Q: What is the target?

A: A response regulator transcription factor from Eggerthella sinensis, possibly just one domain of it.

Q: Here is the target sequence: EAPEDAARRLSQSIVARCDEIAAAYALSPRETEVFMLLAQGRTCSFVQEELVLAESTVKTHMSHIYGKLGVSGRQEMMDLLFGESKEKTGA

And here is the starting design, an 88-residue minibinder: MKKENKEKMREILKKISSDEFWDNGEDGQKNILKENIEFFGLVVLDLSEEEFEKLKERVEELVEKKDVMGLGEIVVEVEERIKEKLAQ

Backbone model:
């Protein structure tokens, strides 16, 4: 398999997973845009520049996204997206 | 405003304006709020004694519930107020 084809499939899988999570947890369209960038590993500063949003707005969105997903921060968010299932979230 | 308070505001602002702080979410937010609750309530937000007691109760509730949304909103409010005070 060519390296470019494998990378494309991985990227599409990641996007599909993010779409699935955003829908499952009812993120708004703007929250979904911020969420997608966070899931790619982008910083708060990058999100501000990319989406042309005020610093306080992005910070509020980050906190709201974490709250809606039931995670404490980026590490738990990444675990939700790509890590093993949490038995506790099944309660 | 006292020089000591300005220096403390700058120190805190440097930490809470960092990308790493917001990536950490709840842990950073609860720690900064718990460590500085009196300074934030009485110096930064200029709360009355009654309002300060309500803030303390609210923060304790948010920490207990691990409510990152609520904790983050308070930190944003504090950050904006610090920026306003330092700009004066």
């Amino acid at each position: 398999e060519a390296p470019e084809d494998a990378a494309r499939r991985l990227s599409q899988s990641i996007v599909a997973r993010c779409d699935e999570i955003a829908a499952a947890y009812a993120l708004s369209p703007r929250e979904t845009e911020v969420f997608m960038l966070l899931a790619q590993g982008r910083t708060c500063s990058f999100v501000q520049e990319e989406l042309v949003l005020a610093e306080s707005t992005v910070k509020t969105h980050m906190s709201h996204i974490y709250g809606k997903l039931g995670v404490s921060g980026r590490q738990e968010m990444m675990d939700l997206l790509f890590g093993e299932s949490k038995e506790k979230t099944g309660a | 405003m006292k020089k000591e308070n300005k220096e403390k505001m700058r120190e805190i602002l440097k930490k809470i304006s960092s990308d790493e702080f917001w990536d950490n979410g709840e842990d950073g937010q609860k720690n900064i709020l718990k460590e500085n609750i009196e300074f934030f309530g009485l110096v930064v937000l200029d709360l009355s004694e009654e309002e300060f007691e309500k803030l303390k109760e609210r923060v304790e509730e948010l920490v207990e519930k691990k409510d990152v949304m609520g904790l983050g909103e308070i930190v944003v409010e504090v950050e904006e107020r610090i920026k306003e005070k330092l700009a004066q």

Where is the site?

A: It is mostly helical, covering target residues C44 and S45, much of the stretch from E55 to G67, and R74, with T43 and V71 to G73 in loops. All structures and binding effects here are computed rather than measured, and may be mistaken. Each mutant is compared with the running best, initially the starting design.

Q: Binder D23, in helix 2, packs against the target's R74, forming a salt bridge and a backbone-to-backbone hydrogen bond with it. What does D23Q do to binding?

A: It is predicted to weaken binding greatly. Glutamine is longer and uncharged, but no reliable pose emerges to show which difference matters.

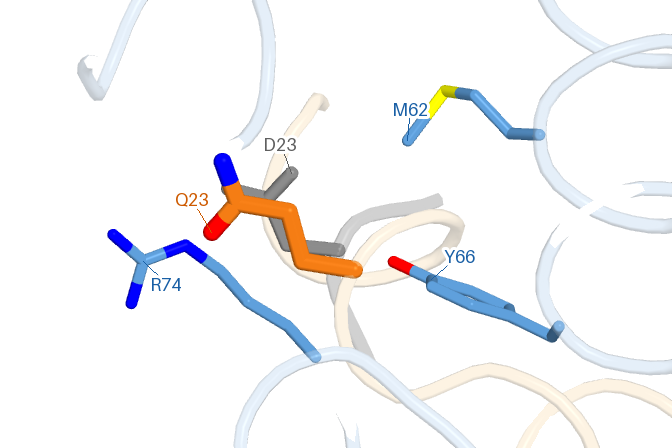
D23Q near target M62, Y66 and R74, with the old side chain gray, the new one orange and target residues blue. Only one of the repeated predictions is pictured each time, with dashes for its possible hydrogen bonds; the text counts only contacts that most of the models share.

Q: Does D23E, at that same contact with R74, confer improved recognition of the target?

A: No, predicted recognition worsens sharply, and the binder's placement is uncertain. Glutamate keeps the charge, so charge alone is not enough. A longer polar side chain may fit poorly here.

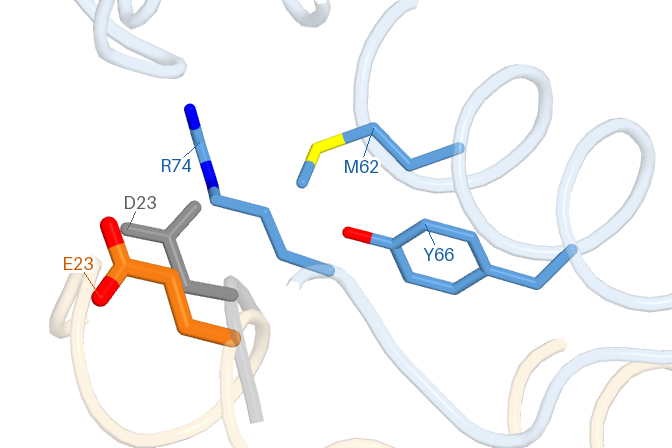
D23E with target M62, Y66 and R74.

Q: Binder M69, in helix 5, rests on target H64. Should M69H go into the affinity-maturation round?

A: No; it seems to undermine predicted binding severely, leaving no dependable pose. A rigid, polar ring may be hard to accommodate against the target helix.

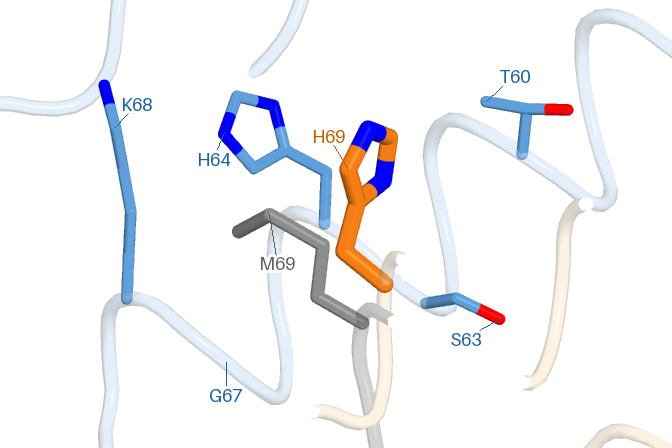
M69H beside target T60, S63, H64, G67 and K68.

Q: Binder D19, in helix 2, packs on target T43 and hydrogen-bonds to both the backbone and side chain of S45. Should D19L be avoided?

A: Yes, modelled binding drops steeply, and no convincing complex forms. Leucine's side chain cannot accept hydrogen bonds, so the anchor at S45 is probably lost.

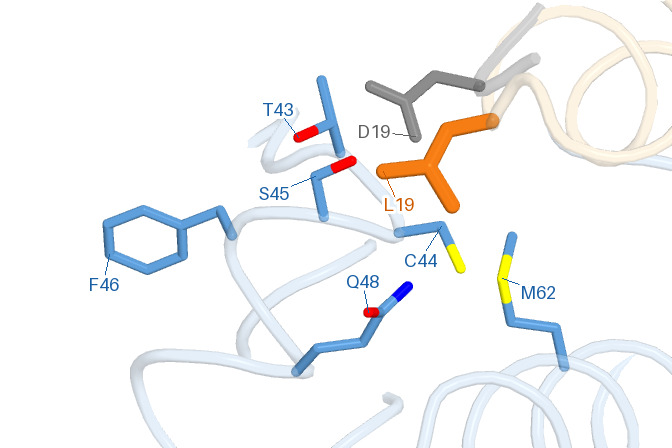
D19L laid onto the earlier pose, with target T43, C44, S45, F46, Q48 and M62.

Q: Binder E79, in helix 5, forms a salt bridge with target K59 but lies near the like-charged E55. Does binding survive E79I intact?

A: No, it is predicted to weaken. I79 only grazes K59, which now contacts binder V76 and the backbone of binder S17. The lost salt bridge need not be the cause: isoleucine branches close to the backbone, which may suit this helical position poorly.

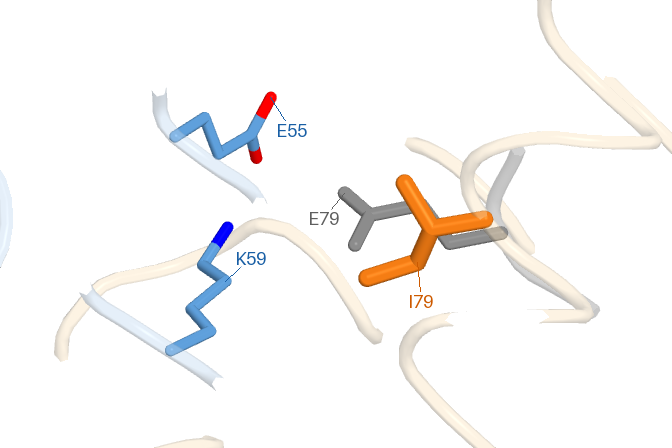
I79 from E79I, next to target E55 and K59.

Q: Binder W22, in helix 2, lies against target K59 and M62. What does W22S do to binding?

A: Computed binding becomes far weaker, with no trustworthy pose. Tiny serine presumably cannot replace the broad ring that covers the methionine and the lysine's hydrocarbon stem.

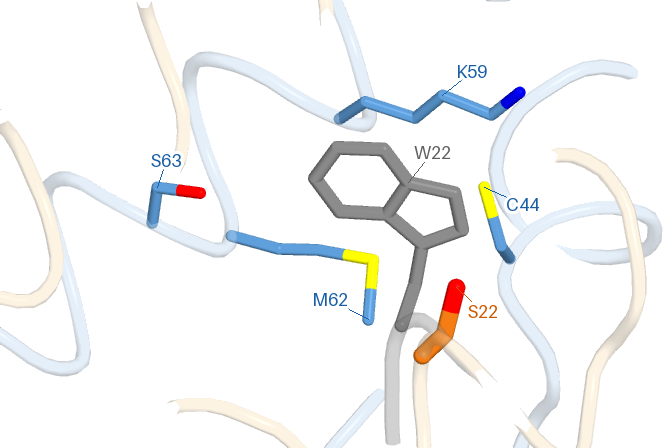
W22S laid onto the earlier pose, with target C44, K59, M62 and S63.

Q: Back to binder D23 and its salt bridge with target R74. Does D23L confer improved recognition?

A: No; predicted recognition is essentially unaffected, and the running best stays. L23 keeps the packing and backbone bond with R74, packs on target M62, and makes a backbone hydrogen bond to target Y66. Nonpolar contact may compensate for the salt bridge. Leucine and aspartate also branch at the same carbon, unlike glutamine and glutamate, so shape may matter more than charge.

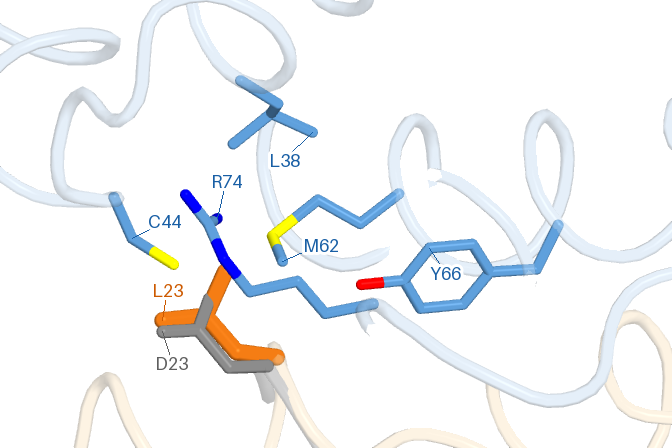
D23L among target L38, C44, M62, Y66 and R74.

Q: Binder E80, in helix 5, only brushes target S56. Should E80L go into the affinity-maturation round?

A: No; it seems to undermine binding in the prediction. The binder adopts a different pose, with L80 against target L10, I14, M78 and F82. An exposed leucine may favor that competing greasy patch.

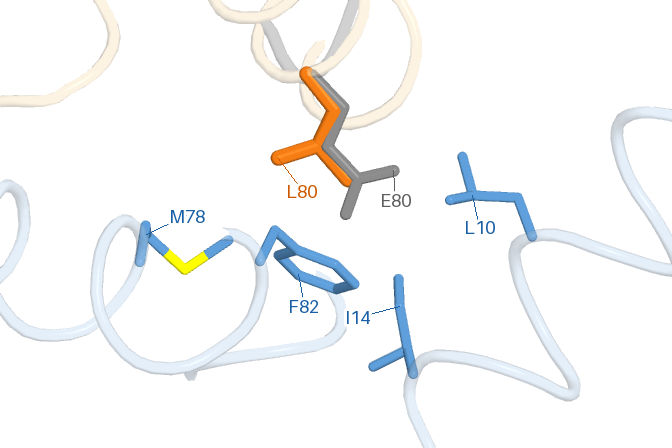
E80L with the old binder laid onto the new pose, near target L10, I14, M78 and F82.

Q: Binder E26, in helix 3, packs on target S72, and their backbones share a hydrogen bond. Should E26K be avoided?

A: Yes, expected binding drops heavily, and the pose becomes unreliable. Lysine could make the same backbone bond, so the contacts do not explain this. Positive charge may be unwelcome near target R74.

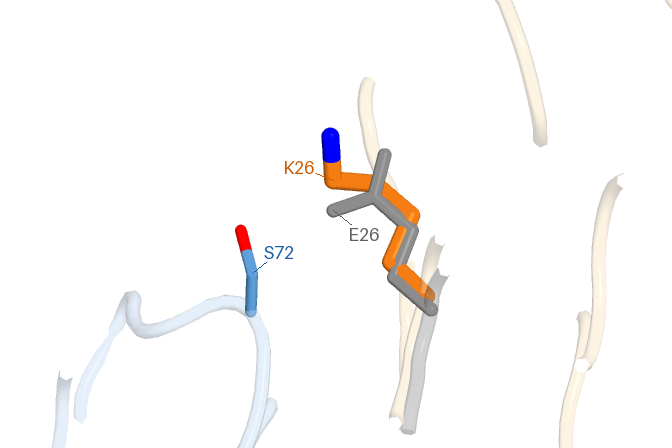
E26K beside target S72.

Q: Binder G72, in helix 5, makes only glancing contact with target S63. Does binding survive G72N intact?

A: No, it weakens greatly in the model, with no credible placement. The helices may approach too closely here to admit an asparagine.

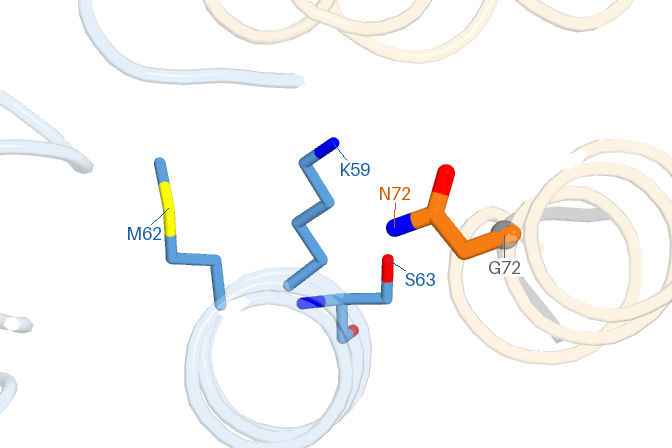
G72N laid onto the earlier pose, with target K59, M62 and S63.

Q: Binder V68, in helix 5, packs against target Y66. What does V68F do to binding?

A: It is predicted to weaken binding drastically, and no clear pose remains. Both residues are hydrophobic, so the ring's bulk is the likely problem.

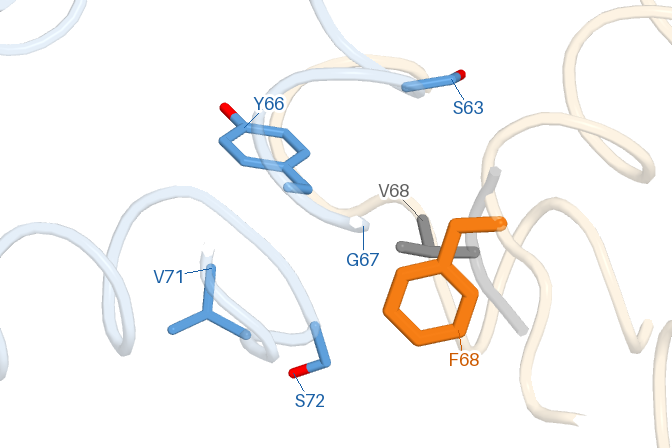
V68F near target S63, Y66, G67, V71 and S72.

Q: Binder E73, in helix 5, hydrogen-bonds to target H64. Does E73Q confer improved recognition?

A: No, computed recognition is far worse, and the docking is doubtful. Glutamine has similar reach and can still hydrogen-bond, which suggests that H64 prefers a negatively charged partner.

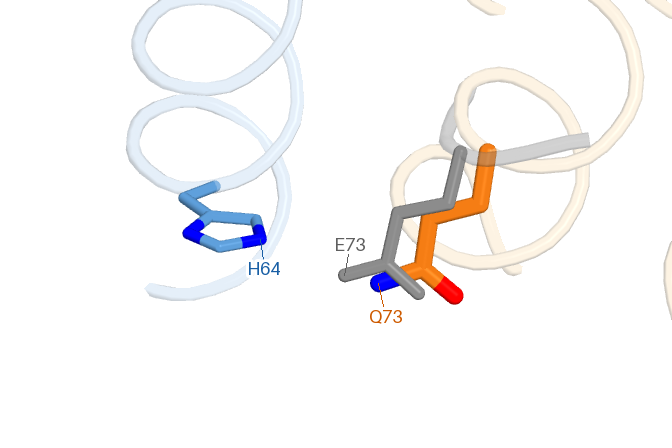
E73Q facing target H64.

Q: Binder V76, in helix 5, sits against target S56. Should V76Q go into the affinity-maturation round?

A: No; it seems to undermine modelled binding badly, without yielding a firm pose. A flexible, polar side chain probably cannot reproduce valine's compact packing.

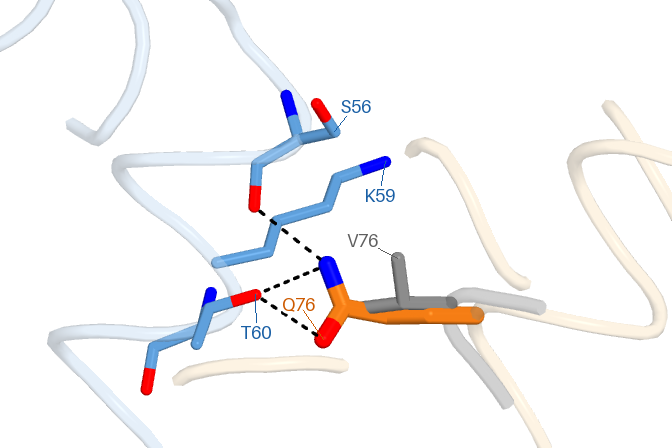
V76Q with target S56, K59 and T60.

Q: Returning to binder E73 and its hydrogen bond to target H64, should E73D be avoided?

A: No, it boosts predicted binding and becomes the running best. D73 keeps the hydrogen bond and also packs on H64, while binder M69 gains contact with target G67. The shorter acid may let the helices sit closer while retaining the charge.

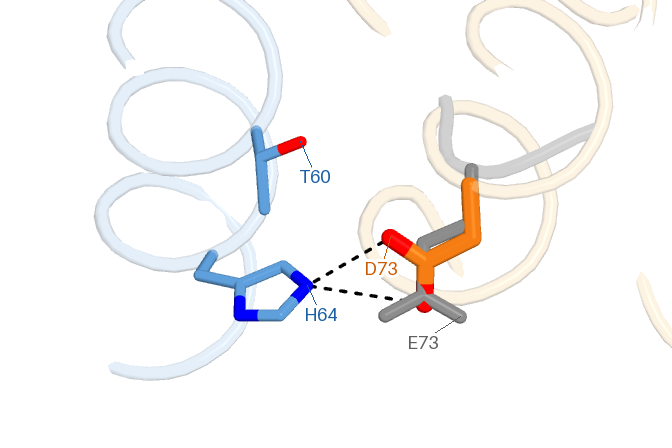
E73D with target T60 and H64.

Q: With E73D in place, consider binder V76 against target S56 again. Does binding survive V76A intact?

A: No, predicted binding is much weaker. A76 scarcely reaches target T60, and the packing of binder M69 on G67 and D73 on H64 disappears. With glutamine also disfavored, valine's size and nonpolar shape appear to help seat the helix.

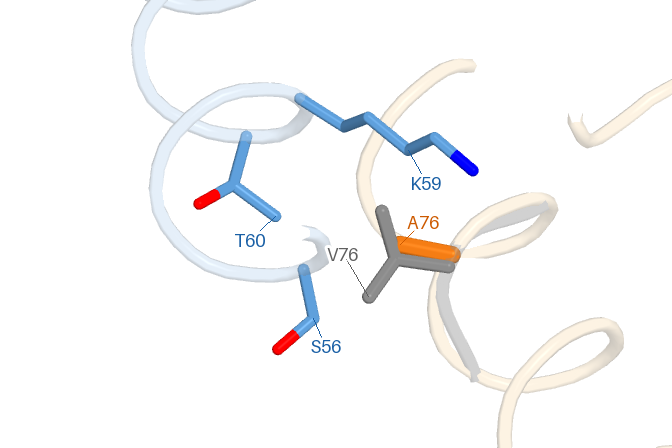
V76A near target S56, K59 and T60.

Q: Binder F52, in helix 4, has no consistent contact with the target. What does F52Y do to binding?

A: Nothing notable; computed binding holds steady, and the replacement is not kept. Y52 makes no lasting contact either, so its hydroxyl presumably has little to contribute.

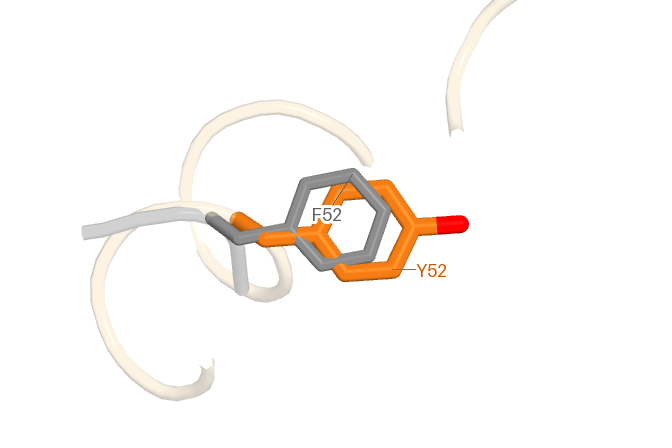
F52Y, with no target residue close enough to draw.

Q: In the running best, binder E79 packs on target K59 and forms a salt bridge with it, still close to E55. Does E79L confer improved recognition?

A: No; modelled recognition is about the same, so E79 stays. L79 only skims E55 and K59, and binder S17 and V76 again engage K59. Relief from repulsion by E55 may offset the lost bridge. Leucine suits helices better than isoleucine, which could explain their difference, although the I79 mutant also lacked E73D.

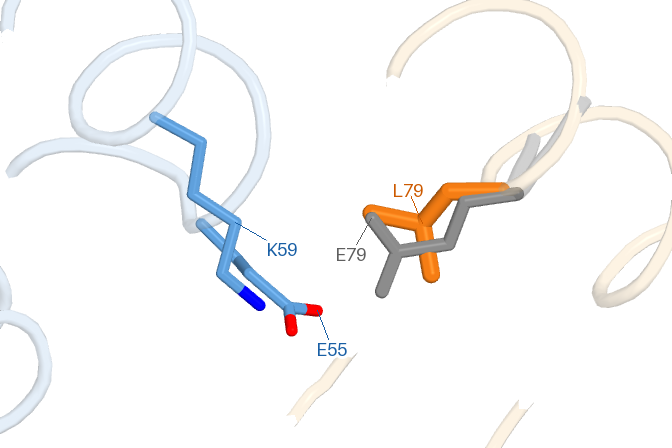
E79L alongside target E55 and K59.

Q: Binder M69 now packs on target H64 and G67. Should M69A go into the affinity-maturation round?

A: Yes; it seems to boost predicted binding, and it is carried forward. A69 still packs on H64 but gives up G67, so extra contact does not explain the gain. Given the histidine result, a small, helix-friendly residue may simply fit this spot best.

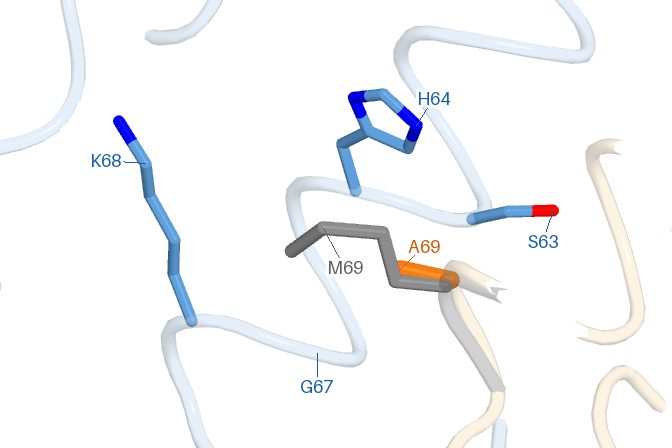
M69A beside target S63, H64, G67 and K68.

Q: Which design is best overall?

A: The one with M69A+E73D, predicted to bind far better than the start, with a confidently modelled interface. It also shows hydrogen bonds from binder Q29 to target S63 and from binder E80 to target S56. Its sequence is: MKKENKEKMREILKKISSDEFWDNGEDGQKNILKENIEFFGLVVLDLSEEEFEKLKERVEELVEKKDVAGLGDIVVEVEERIKEKLAQ

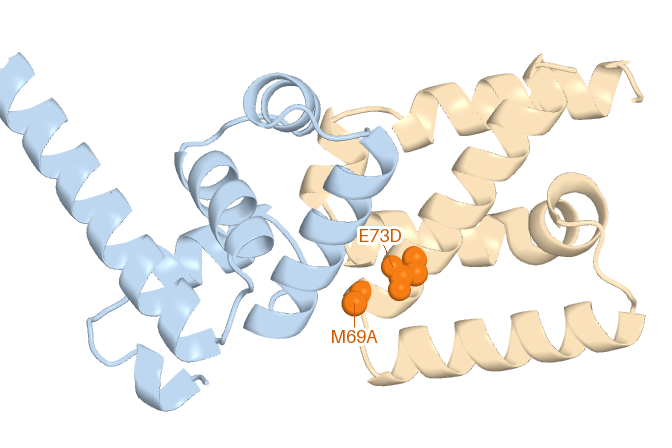
The final complex, with the target pale blue, the binder pale orange and the side chains changed from the start as orange spheres.

Q: What does this target want from a binder?

A: On binder helices 2 and 3, the predictions favor D19 to hydrogen-bond with target S45, a large aromatic at 22 to cover K59 and M62, aspartate or leucine at 23 against R74, and glutamate over lysine at 26 beside S72.

On helix 5 they favor compact residues: valine at 68 against target Y66, alanine at 69 and a short acid at 73 against H64, glycine at 72 by S63, and valine at 76 against S56. Position 79 accepts glutamate or leucine.

They disfavor longer polar residues at 23, added bulk at 68 or 72, histidine at 69, a neutral amide at 73, glutamine or alanine at 76, isoleucine at 79, and a leucine at 80 that may draw the binder to another surface.